# Editing a nanobody against a Holophaga antibiotic biosynthesis monooxygenase

Target, antibiotic biosynthesis monooxygenase from Holophaga (possibly a single domain): MIAIVANLHARPGEAPGLEAALRTMVRESCQEPGTLAYGFCREGDAFVVTEYYADESACKAHSEGPALKAFFGKAAPLLADAPVIFQAPLVDGFGFGAPKAH

Starting nanobody, numbered sequentially rather than by an antibody scheme: QVQLQESGGGLVQAGGSLRLSCAASGSIFERMKVDWDRQAPGKQRELVATIKSGGGIKYADSVKGRFTISRDNAKNTVYLQMNSLKPEDTAVYYCNAIVRISDNIYALYWGQGTQVTVSS

Predicted structure:
């Protein structure tokens, strides 16, 4: 299982547009078989995205997928800084195997 | 543009050539993995070519033998040389970059795109 935490920062006034793009990303990621969870939080212009993938193959499928590429096309002019991504194998956790499949 | 600037797009006749450029800041350039993507009207964005910081290169099957990706560290620029252009190569071309900060942390960069139009 692979975990990702992405930190995004909107330009002043652009946070609503970035939120809309992320809401689309949530809907599209829900359709990806190997994407176990995908959600985000917002505080002002700061966004944190949390993502969980079944394995490295599923993570690669998402990162090379058309939904993420389309997202960056919409989001690029809205961002103040480069997103910073933490990615690692999950060491321990629970709750990843059920909700979107049901 | 927040991170990257593409240039070199334009109108060209079929069989012609163009060279796209993707310029980045010098402090991060040498660590960049750079992808060129494209999006044609009504189609999904697709990977065209990749160049890793260590020089490893990959192409989409549709462009192999016609397109060449290269890196000029002195100019902090990645190029996409596009030869033998076809009308189906018409798209907005985007450069995207990944900069590895540590084993588990990286930053993402992208450009706004440059239009390439190939007339028959």
């Amino acid at each position: 299982m692979i975990a990702i935490v992405a930190n995004l920062h909107a330009r002043p006034g652009e946070a609503p547009g970035l939120e809309a793009a992320l809401r689309t990303m949530v809907r599209e990621s829900c359709q990806e078989p190997g994407t176990l969870a995908y959600g985000f939080c917002r505080e002002g212009d700061a966004f944190v995205v949390t993502e969980y993938y079944a394995d490295e193959s599923a993570c690669k499928a998402h990162s090379e997928g058309p939904a993420l590429k389309a997202f960056f096309g919409k989001a690029a002019p809205l961002l103040a800084d480069a997103p910073v991504i933490f990615q690692a194998p999950l060491v321990d956790g629970f709750g990843f195997g059920a909700p979107k499949a049901h | 543009q927040v991170q990257l600037q593409e240039s070199g797009g334009g109108l060209v006749q079929a069989g012609g050539s163009l060279r796209l450029s993707c310029a980045a800041s010098g402090s991060i350039f040498e660590r960049m993995k750079v992808d060129w993507d494209r999006q044609a009207p009504g189609k999904q964005r697709e990977l065209v070519a990749t160049i890793k910081s260590g020089g490893g290169i990959k192409y989409a099957d549709s462009v192999k033998g016609r397109f060449t990706i290269s890196r000029d560290n002195a100019k902090n620029t990645v190029y996409l040389q596009m030869n033998s252009l076809k009308p189906e190569d018409t798209a907005v071309y985007y450069c995207n970059a990944i900069v590895r900060i540590s084993d588990n942390i990286y930053a993402l960069y992208w450009g706004q795109g440059t239009q390439v139009t190939v007339s028959s």

All structures and binding effects here are computed, and however reasonable they look, none has been measured.

## Trial 1: Y106H/A107V/L108F

These edits lie in the binder's CDR3. Y106 rests against target I85 and Q87 and hydrogen-bonds to Q87, A107 grazes target A82 to V84, and L108 contacts target F72 and I85.

The result is a predicted loss. Backbone hydrogen bonds to target I85 and P83 survive, but H106 gives up the tyrosine's other contacts. V107 meets target A82, and F108 trades I85 for P83. Thinner packing around target I85 and Q87 probably outweighs the additions.

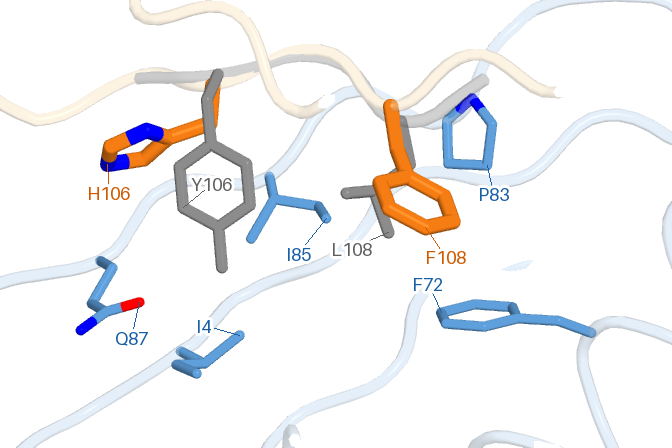
L108F and Y106H near target F72, P83, I85 and Q87, with old side chains gray, new ones orange and target residues blue. The close-ups each come from a single predicted structure, whose polar contacts are dashed; the text goes by what most predictions agree on, which may be fewer bonds.

## Trial 2: N104D/Y106F/A107L

Binder N104 lies against target F86 and hydrogen-bonds to the Q87 backbone. Y106 also bonds to Q87, while A107 only skims the target.

The modelled interaction gets much weaker, and the variant cannot be placed reliably. Aspartate lacks asparagine's side-chain donor, phenylalanine lacks tyrosine's hydroxyl, and leucine adds bulk. Any of these could disturb the pairing with the target strand.

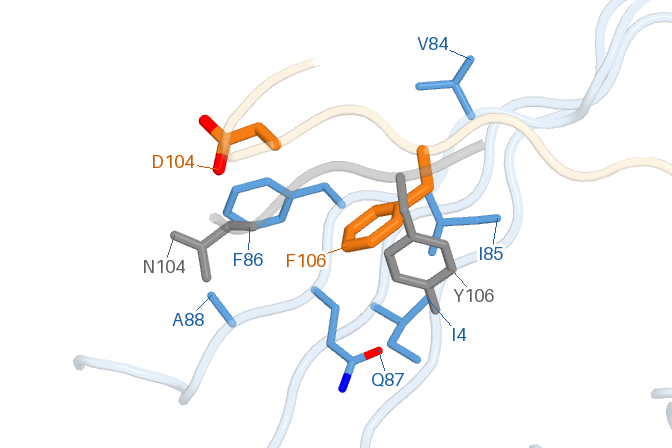
Y106F and N104D near target I85, F86 and Q87, overlaid on the earlier pose.

## Trial 3: S53A/I105V

S53, in the binder's CDR2, has no lasting target contact, and I105 in CDR3 brushes target V84, I85 and F86.

Predicted binding is essentially unchanged. A53 stays clear, V105 brushes the same residues, and binder Q1 picks up target D81. Both trimmed side chains seem peripheral. The starting design remains the running best.

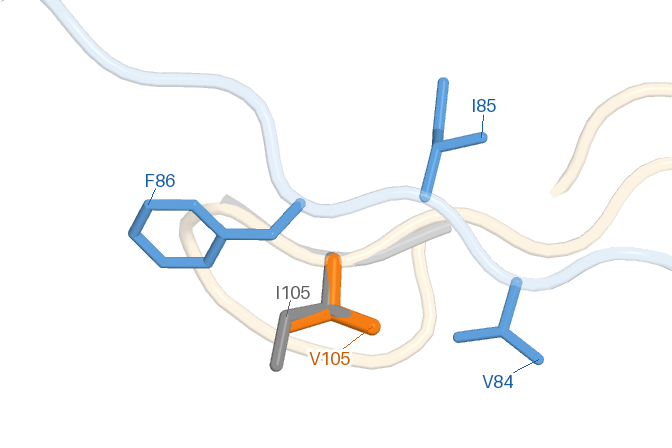
I105V beside target V84, I85 and F86.

## Trial 4: A107F/L108E

Binder A107 sits lightly over target A82 to V84, and L108 leans on target F72 and I85.

This pair is computed to be strongly unfavorable, with no dependable binding geometry. Glutamate would bring a charge to a hydrophobic patch, where shedding water is costly, and phenylalanine may crowd the neighboring position.

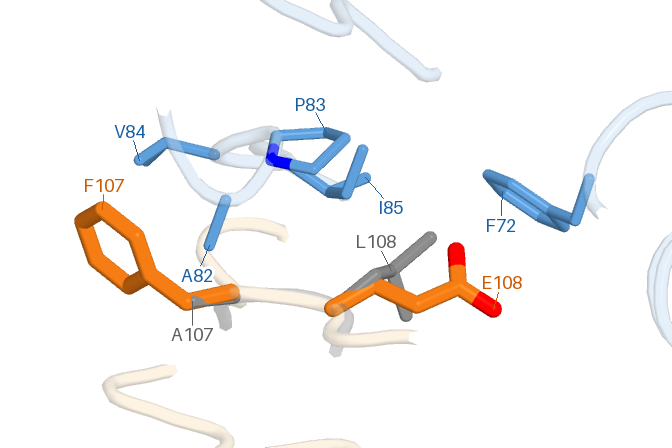
A107F and L108E near target F72, A82, P83 and I85, overlaid on the earlier pose.

## Trial 5: N104S/L108F/Y109G

Along the binder's CDR3, N104 touches target F86 and Q87, L108 touches F72 and I85, and Y109 covers A82.

A large predicted loss follows, leaving the complex uncertain. Serine has less reach, and glycine removes a ring while loosening the backbone. F108 was compatible with a defined complex in trial 1, so it probably does not explain this alone.

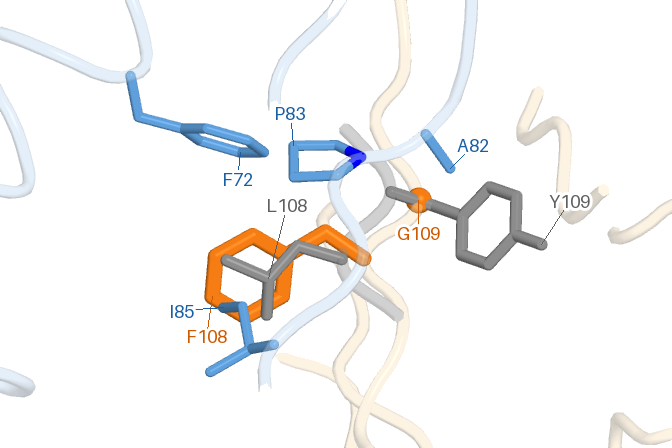
L108F and Y109G near target F72, A82, P83 and I85.

## Trial 6: K52Y/I98L/N104H

Neither binder K52 in CDR2 nor I98 in CDR3 makes steady contact. N104 meets target F86 and the Q87 backbone.

The modelled interaction gets stronger. Y52 lies along target K60 and hydrogen-bonds to E64, and binder K58 gains a salt bridge to E64. H104 keeps the Q87 bonds and extends its packing from target F86 to A88. L98 grazes target I85, which binder L108 releases.

A new grip on the target helix and wider coverage of the strand could both contribute. All three edits enter the running best.

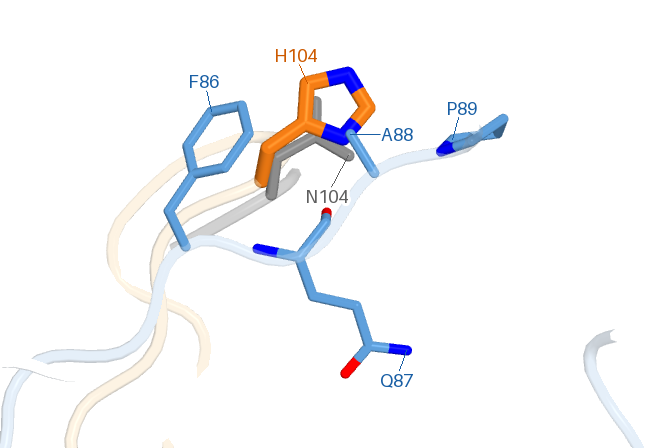
N104H beside target F86, Q87, A88 and P89.

## Trial 7: M32A/K58R/D103E

Binder K58, in CDR2, pairs with target E64. M32 in CDR1 and D103 in CDR3 have no persistent target partner.

The prediction hardly moves. R58 keeps the salt bridge, as its positive charge would suggest, while A32 and E103 stay off the target. Binder R45 and L47 add contacts with target K69 and E64 respectively, without evident benefit. The edits are not kept.

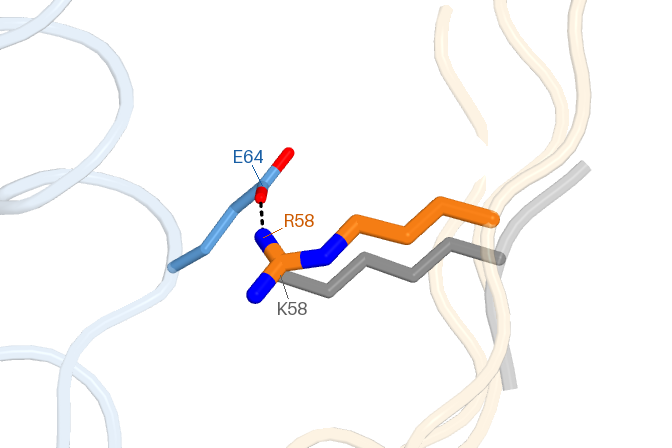
K58R beside target E64.

## Trial 8: Y52F/L108G/Y109V

Binder Y52 hydrogen-bonds to target E64 and contacts K60. L108 sits against target F72, and Y109 against A82.

Computed binding falls sharply, and no trustworthy arrangement emerges. Phenylalanine cannot make the hydroxyl's bond, and the smaller CDR3 residues offer less nonpolar surface. Both regions of contact may suffer at once.

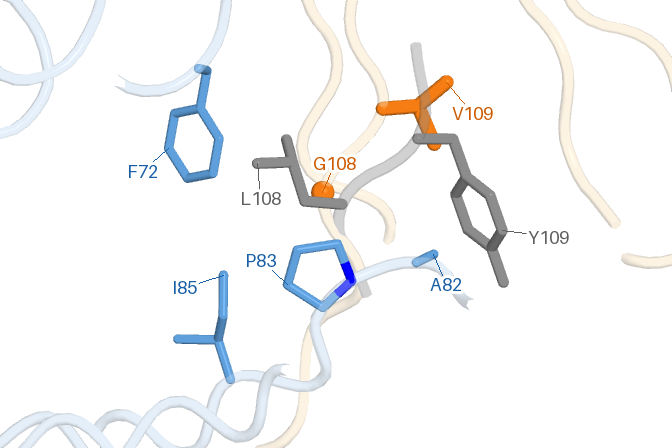
L108G and Y109V near target F72, A82, P83 and I85.

## Trial 9: V34N/Y52R

V34, in the binder's CDR1, has no regular target contact. Y52 touches target K60 and donates a hydrogen bond to E64.

This combination brings a predicted gain. R52 still lies against target K60, but now forms a salt bridge with E64 and a hydrogen bond to S63. Arginine's long chain and multiple donors suit this spot, apparently offsetting the like charge of K60. Elsewhere, binder Q44 meets target A70, L47 meets E64, and K33 approaches the similarly charged K69.

N34 makes no steady contact, though an indirect effect remains possible. Both edits join the running best.

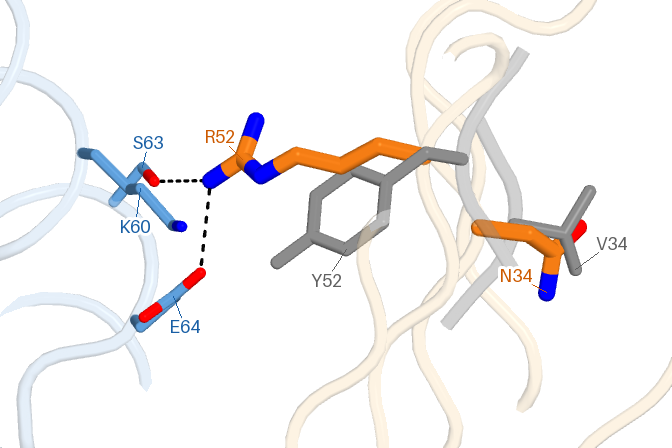
Y52R and V34N, with target K60, S63 and E64.

## Trial 10: R52Y/K58R/D103E

Binder R52 engages target K60, S63 and E64, K58 shares E64, and D103 has no steady partner.

The set is computed to be highly unfavorable. Y52 contacts target K60 and hydrogen-bonds to E64, but lacks the salt bridge and the S63 bond. R58 still pairs with E64, and E103 stays clear. Since K58R and D103E were tolerated in trial 7, losing R52 is the likeliest cause.

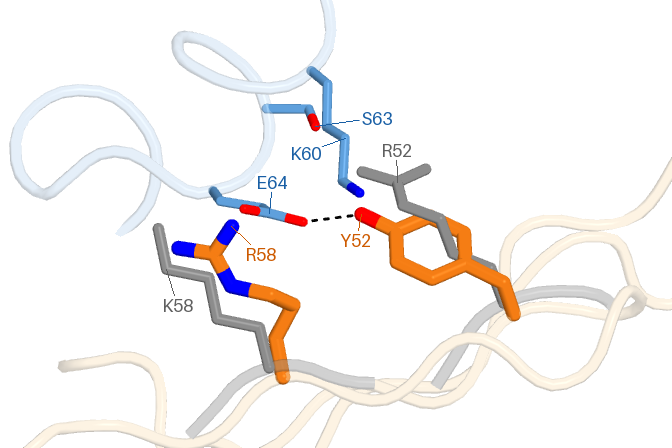
R52Y and K58R near target K60, S63 and E64.

## Trial 11: F29S/G54D/K58R

Of these binder residues, only K58 holds the target, through E64. F29 is in CDR1 and G54 in CDR2.

The modelled interaction weakens greatly, and the binder's placement becomes doubtful. Direct contacts offer little explanation. F29 may support its loop from within, while aspartate at 54 could strain a turn or repel target E64.

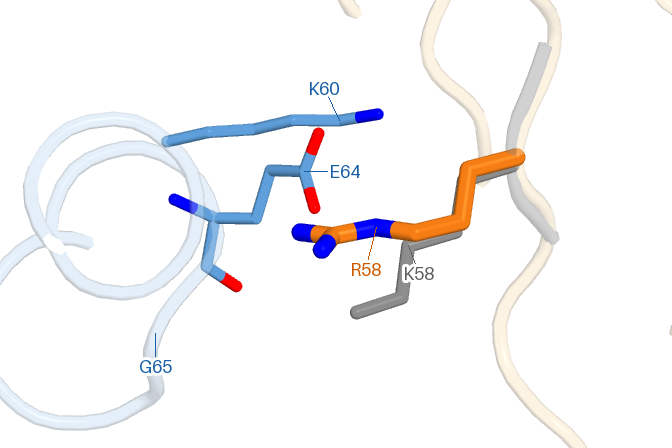
K58R near target K60, E64 and G65, overlaid on the earlier pose.

## Trial 12: R52Y/D103E

Binder R52 bonds to target S63 and E64 alongside K60, whereas D103 has no lasting contact.

The predicted loss is large. Y52 retains only a hydrogen bond to target E64, E103 finds no partner, and binder L47 loses E64. K58R is therefore not needed for a drop like that of trial 10, which strengthens the inference that R52 matters.

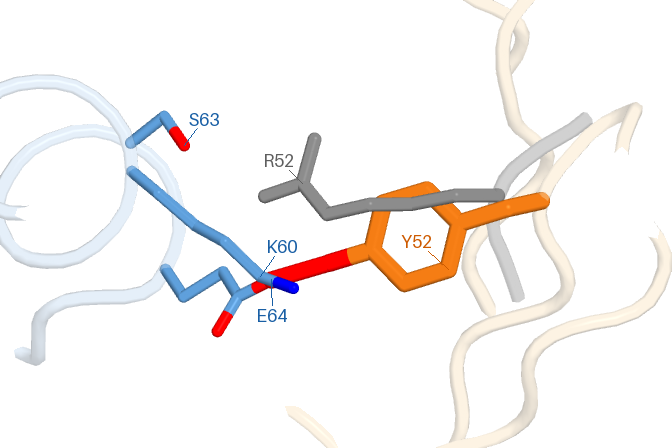
R52Y beside target K60, S63 and E64.

## Trial 13: F29G/S53A/K58R

Binder F29 and S53 make no steady target contact, and K58 forms its salt bridge with target E64.

These edits are computed to be very unfavorable, with no settled docking. S53A and K58R each appeared in a neutral trial, albeit on earlier designs. Suspicion falls on F29G, perhaps acting through the shape of CDR1.

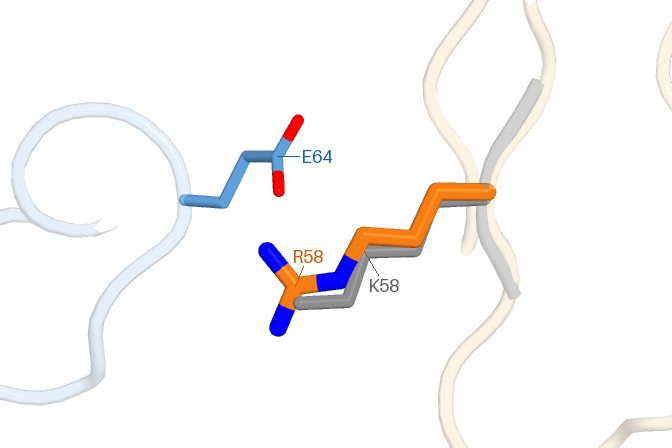
K58R beside target E64, overlaid on the earlier pose.

## Trial 14: F29G/M32A/I105T

F29 and M32, in the binder's CDR1, do not regularly touch the target. I105 skims target V84 to F86.

Predicted binding drops steeply, and the orientation is unresolved. This happens without K58R, again suggesting a structural role for F29. However, threonine also brings polarity to a nonpolar stretch, so the cause is not isolated.

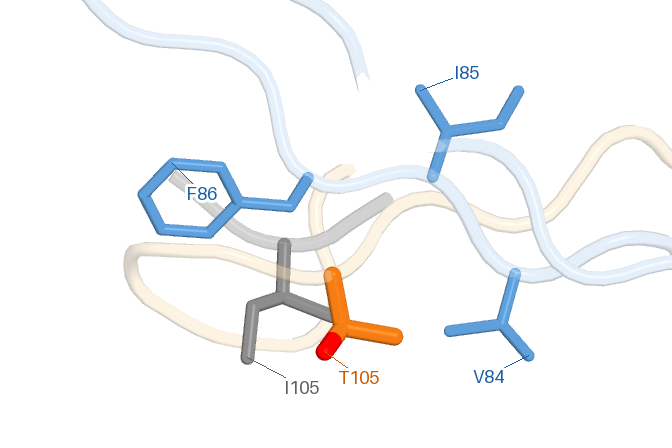
I105T near target V84, I85 and F86, overlaid on the earlier pose.

## Trial 15: R52K/I105L/L108K

Binder R52 bonds to target S63 and E64, I105 brushes the V84 to F86 strand, and L108 rests on target F72.

The modelled interaction becomes far weaker, without a credible bound structure. Lysine at 108 would put a charge by a hydrophobic patch, as glutamate did in trial 4. At 52 it keeps the charge but offers fewer hydrogen-bonding options.

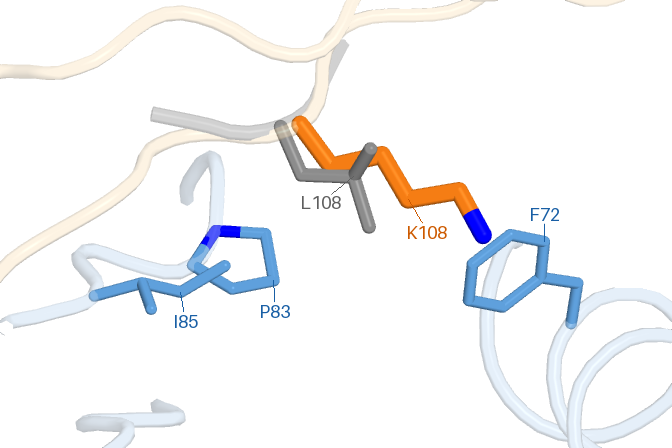
L108K near target F72, P83 and I85, overlaid on the earlier pose.

## Trial 16: K33L/R52K/L108W

K33, in the binder's CDR1, lies near target K69. R52 engages target K60, S63 and E64, and L108 contacts F72.

The outcome is a large predicted loss. L33 removes a like-charge pairing, and W108 reaches both target F72 and I85. K52 keeps the E64 salt bridge, but loses the S63 bond and K60 packing while staying near that lysine's charge. Binder L47 also leaves E64. Positive charge alone may be insufficient at 52, or tryptophan may fit poorly despite its added contact.

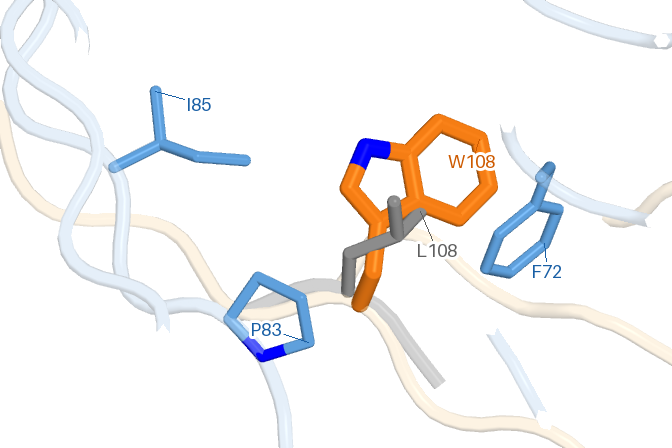
L108W beside target F72, P83 and I85.

## Trial 17: R52Y/K58R

Binder R52 and K58 both form salt bridges with target E64, and R52 also bonds to S63.

Computed binding is much weaker, and the model cannot position the binder with confidence. With D103 intact here, R52Y is the one edit shared with trials 10 and 12. Arginine at 58 apparently cannot substitute for arginine at 52.

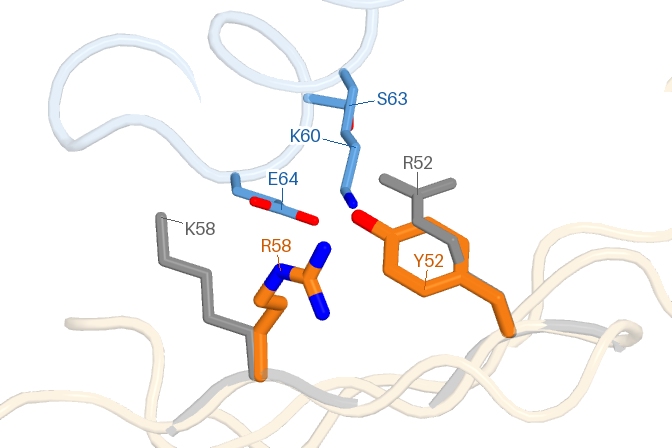
R52Y and K58R near target K60, S63 and E64, overlaid on the earlier pose.

## Trial 18: K58R/S102R

Binder K58 pairs with target E64, while S102 in CDR3 has no steady target contact.

A heavy predicted loss results, with no reliable pose, and the known contacts do not explain it. A bulky, charged residue at 102 might reshape CDR3. Alternatively, R58 may be less acceptable beside R52 than it was beside Y52 in trial 7.

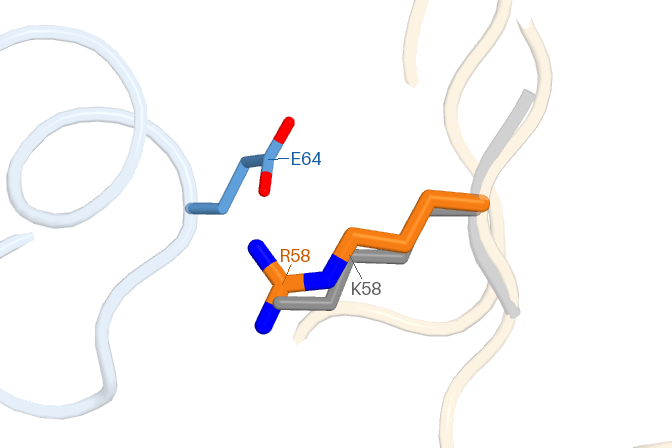
K58R beside target E64, overlaid on the earlier pose.

## The overall best design

The design from trial 9 is the overall best, carrying V34N/K52R/I98L/N104H relative to the start. Its predicted binding is much stronger, and its interface is modelled with confidence.

Final sequence: QVQLQESGGGLVQAGGSLRLSCAASGSIFERMKNDWDRQAPGKQRELVATIRSGGGIKYADSVKGRFTISRDNAKNTVYLQMNSLKPEDTAVYYCNALVRISDHIYALYWGQGTQVTVSS

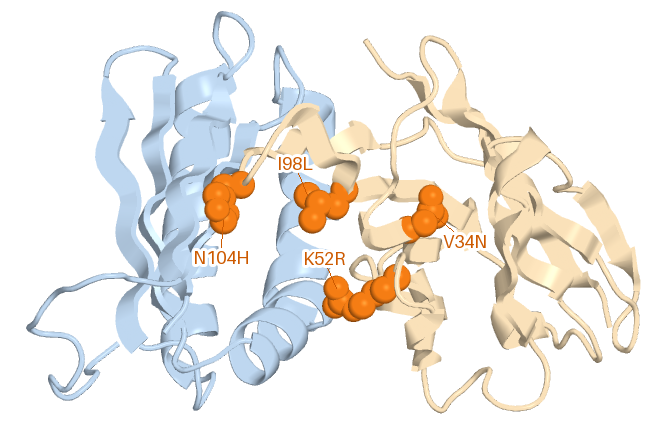
The whole final complex, with the target pale blue, the binder pale orange and side chains that differ from the start as orange spheres.

## What this target wants from a binder

The predictions favor a CDR3 that runs along the target's backbone, with binder H104, Y106 and L108 making main-chain hydrogen bonds to target Q87, I85 and P83 respectively. Their side chains add packing: histidine over F86 and A88, tyrosine against Q87, and a medium-sized hydrophobe against F72. The aromatic binder residues Y109 and W110 extend this coverage, Y109 to target A82 and W110 to F72, A76, L79 and P83.

On the target's helical surface, they favor complementary charges. Binder R52 and K58 pair with target E64, with arginine also reaching S63. Binder D35 and D37 pair with target K69, supported by framework contacts from Q44, R45 and L47, although these five positions were never varied.

The predictions argue against charge, glycine or large rings at binder 108, smaller residues at 109, and replacing R52, Y106 or F29, even though F29 makes no steady target contact. Because every trial combines edits, these preferences remain inferences about individual positions.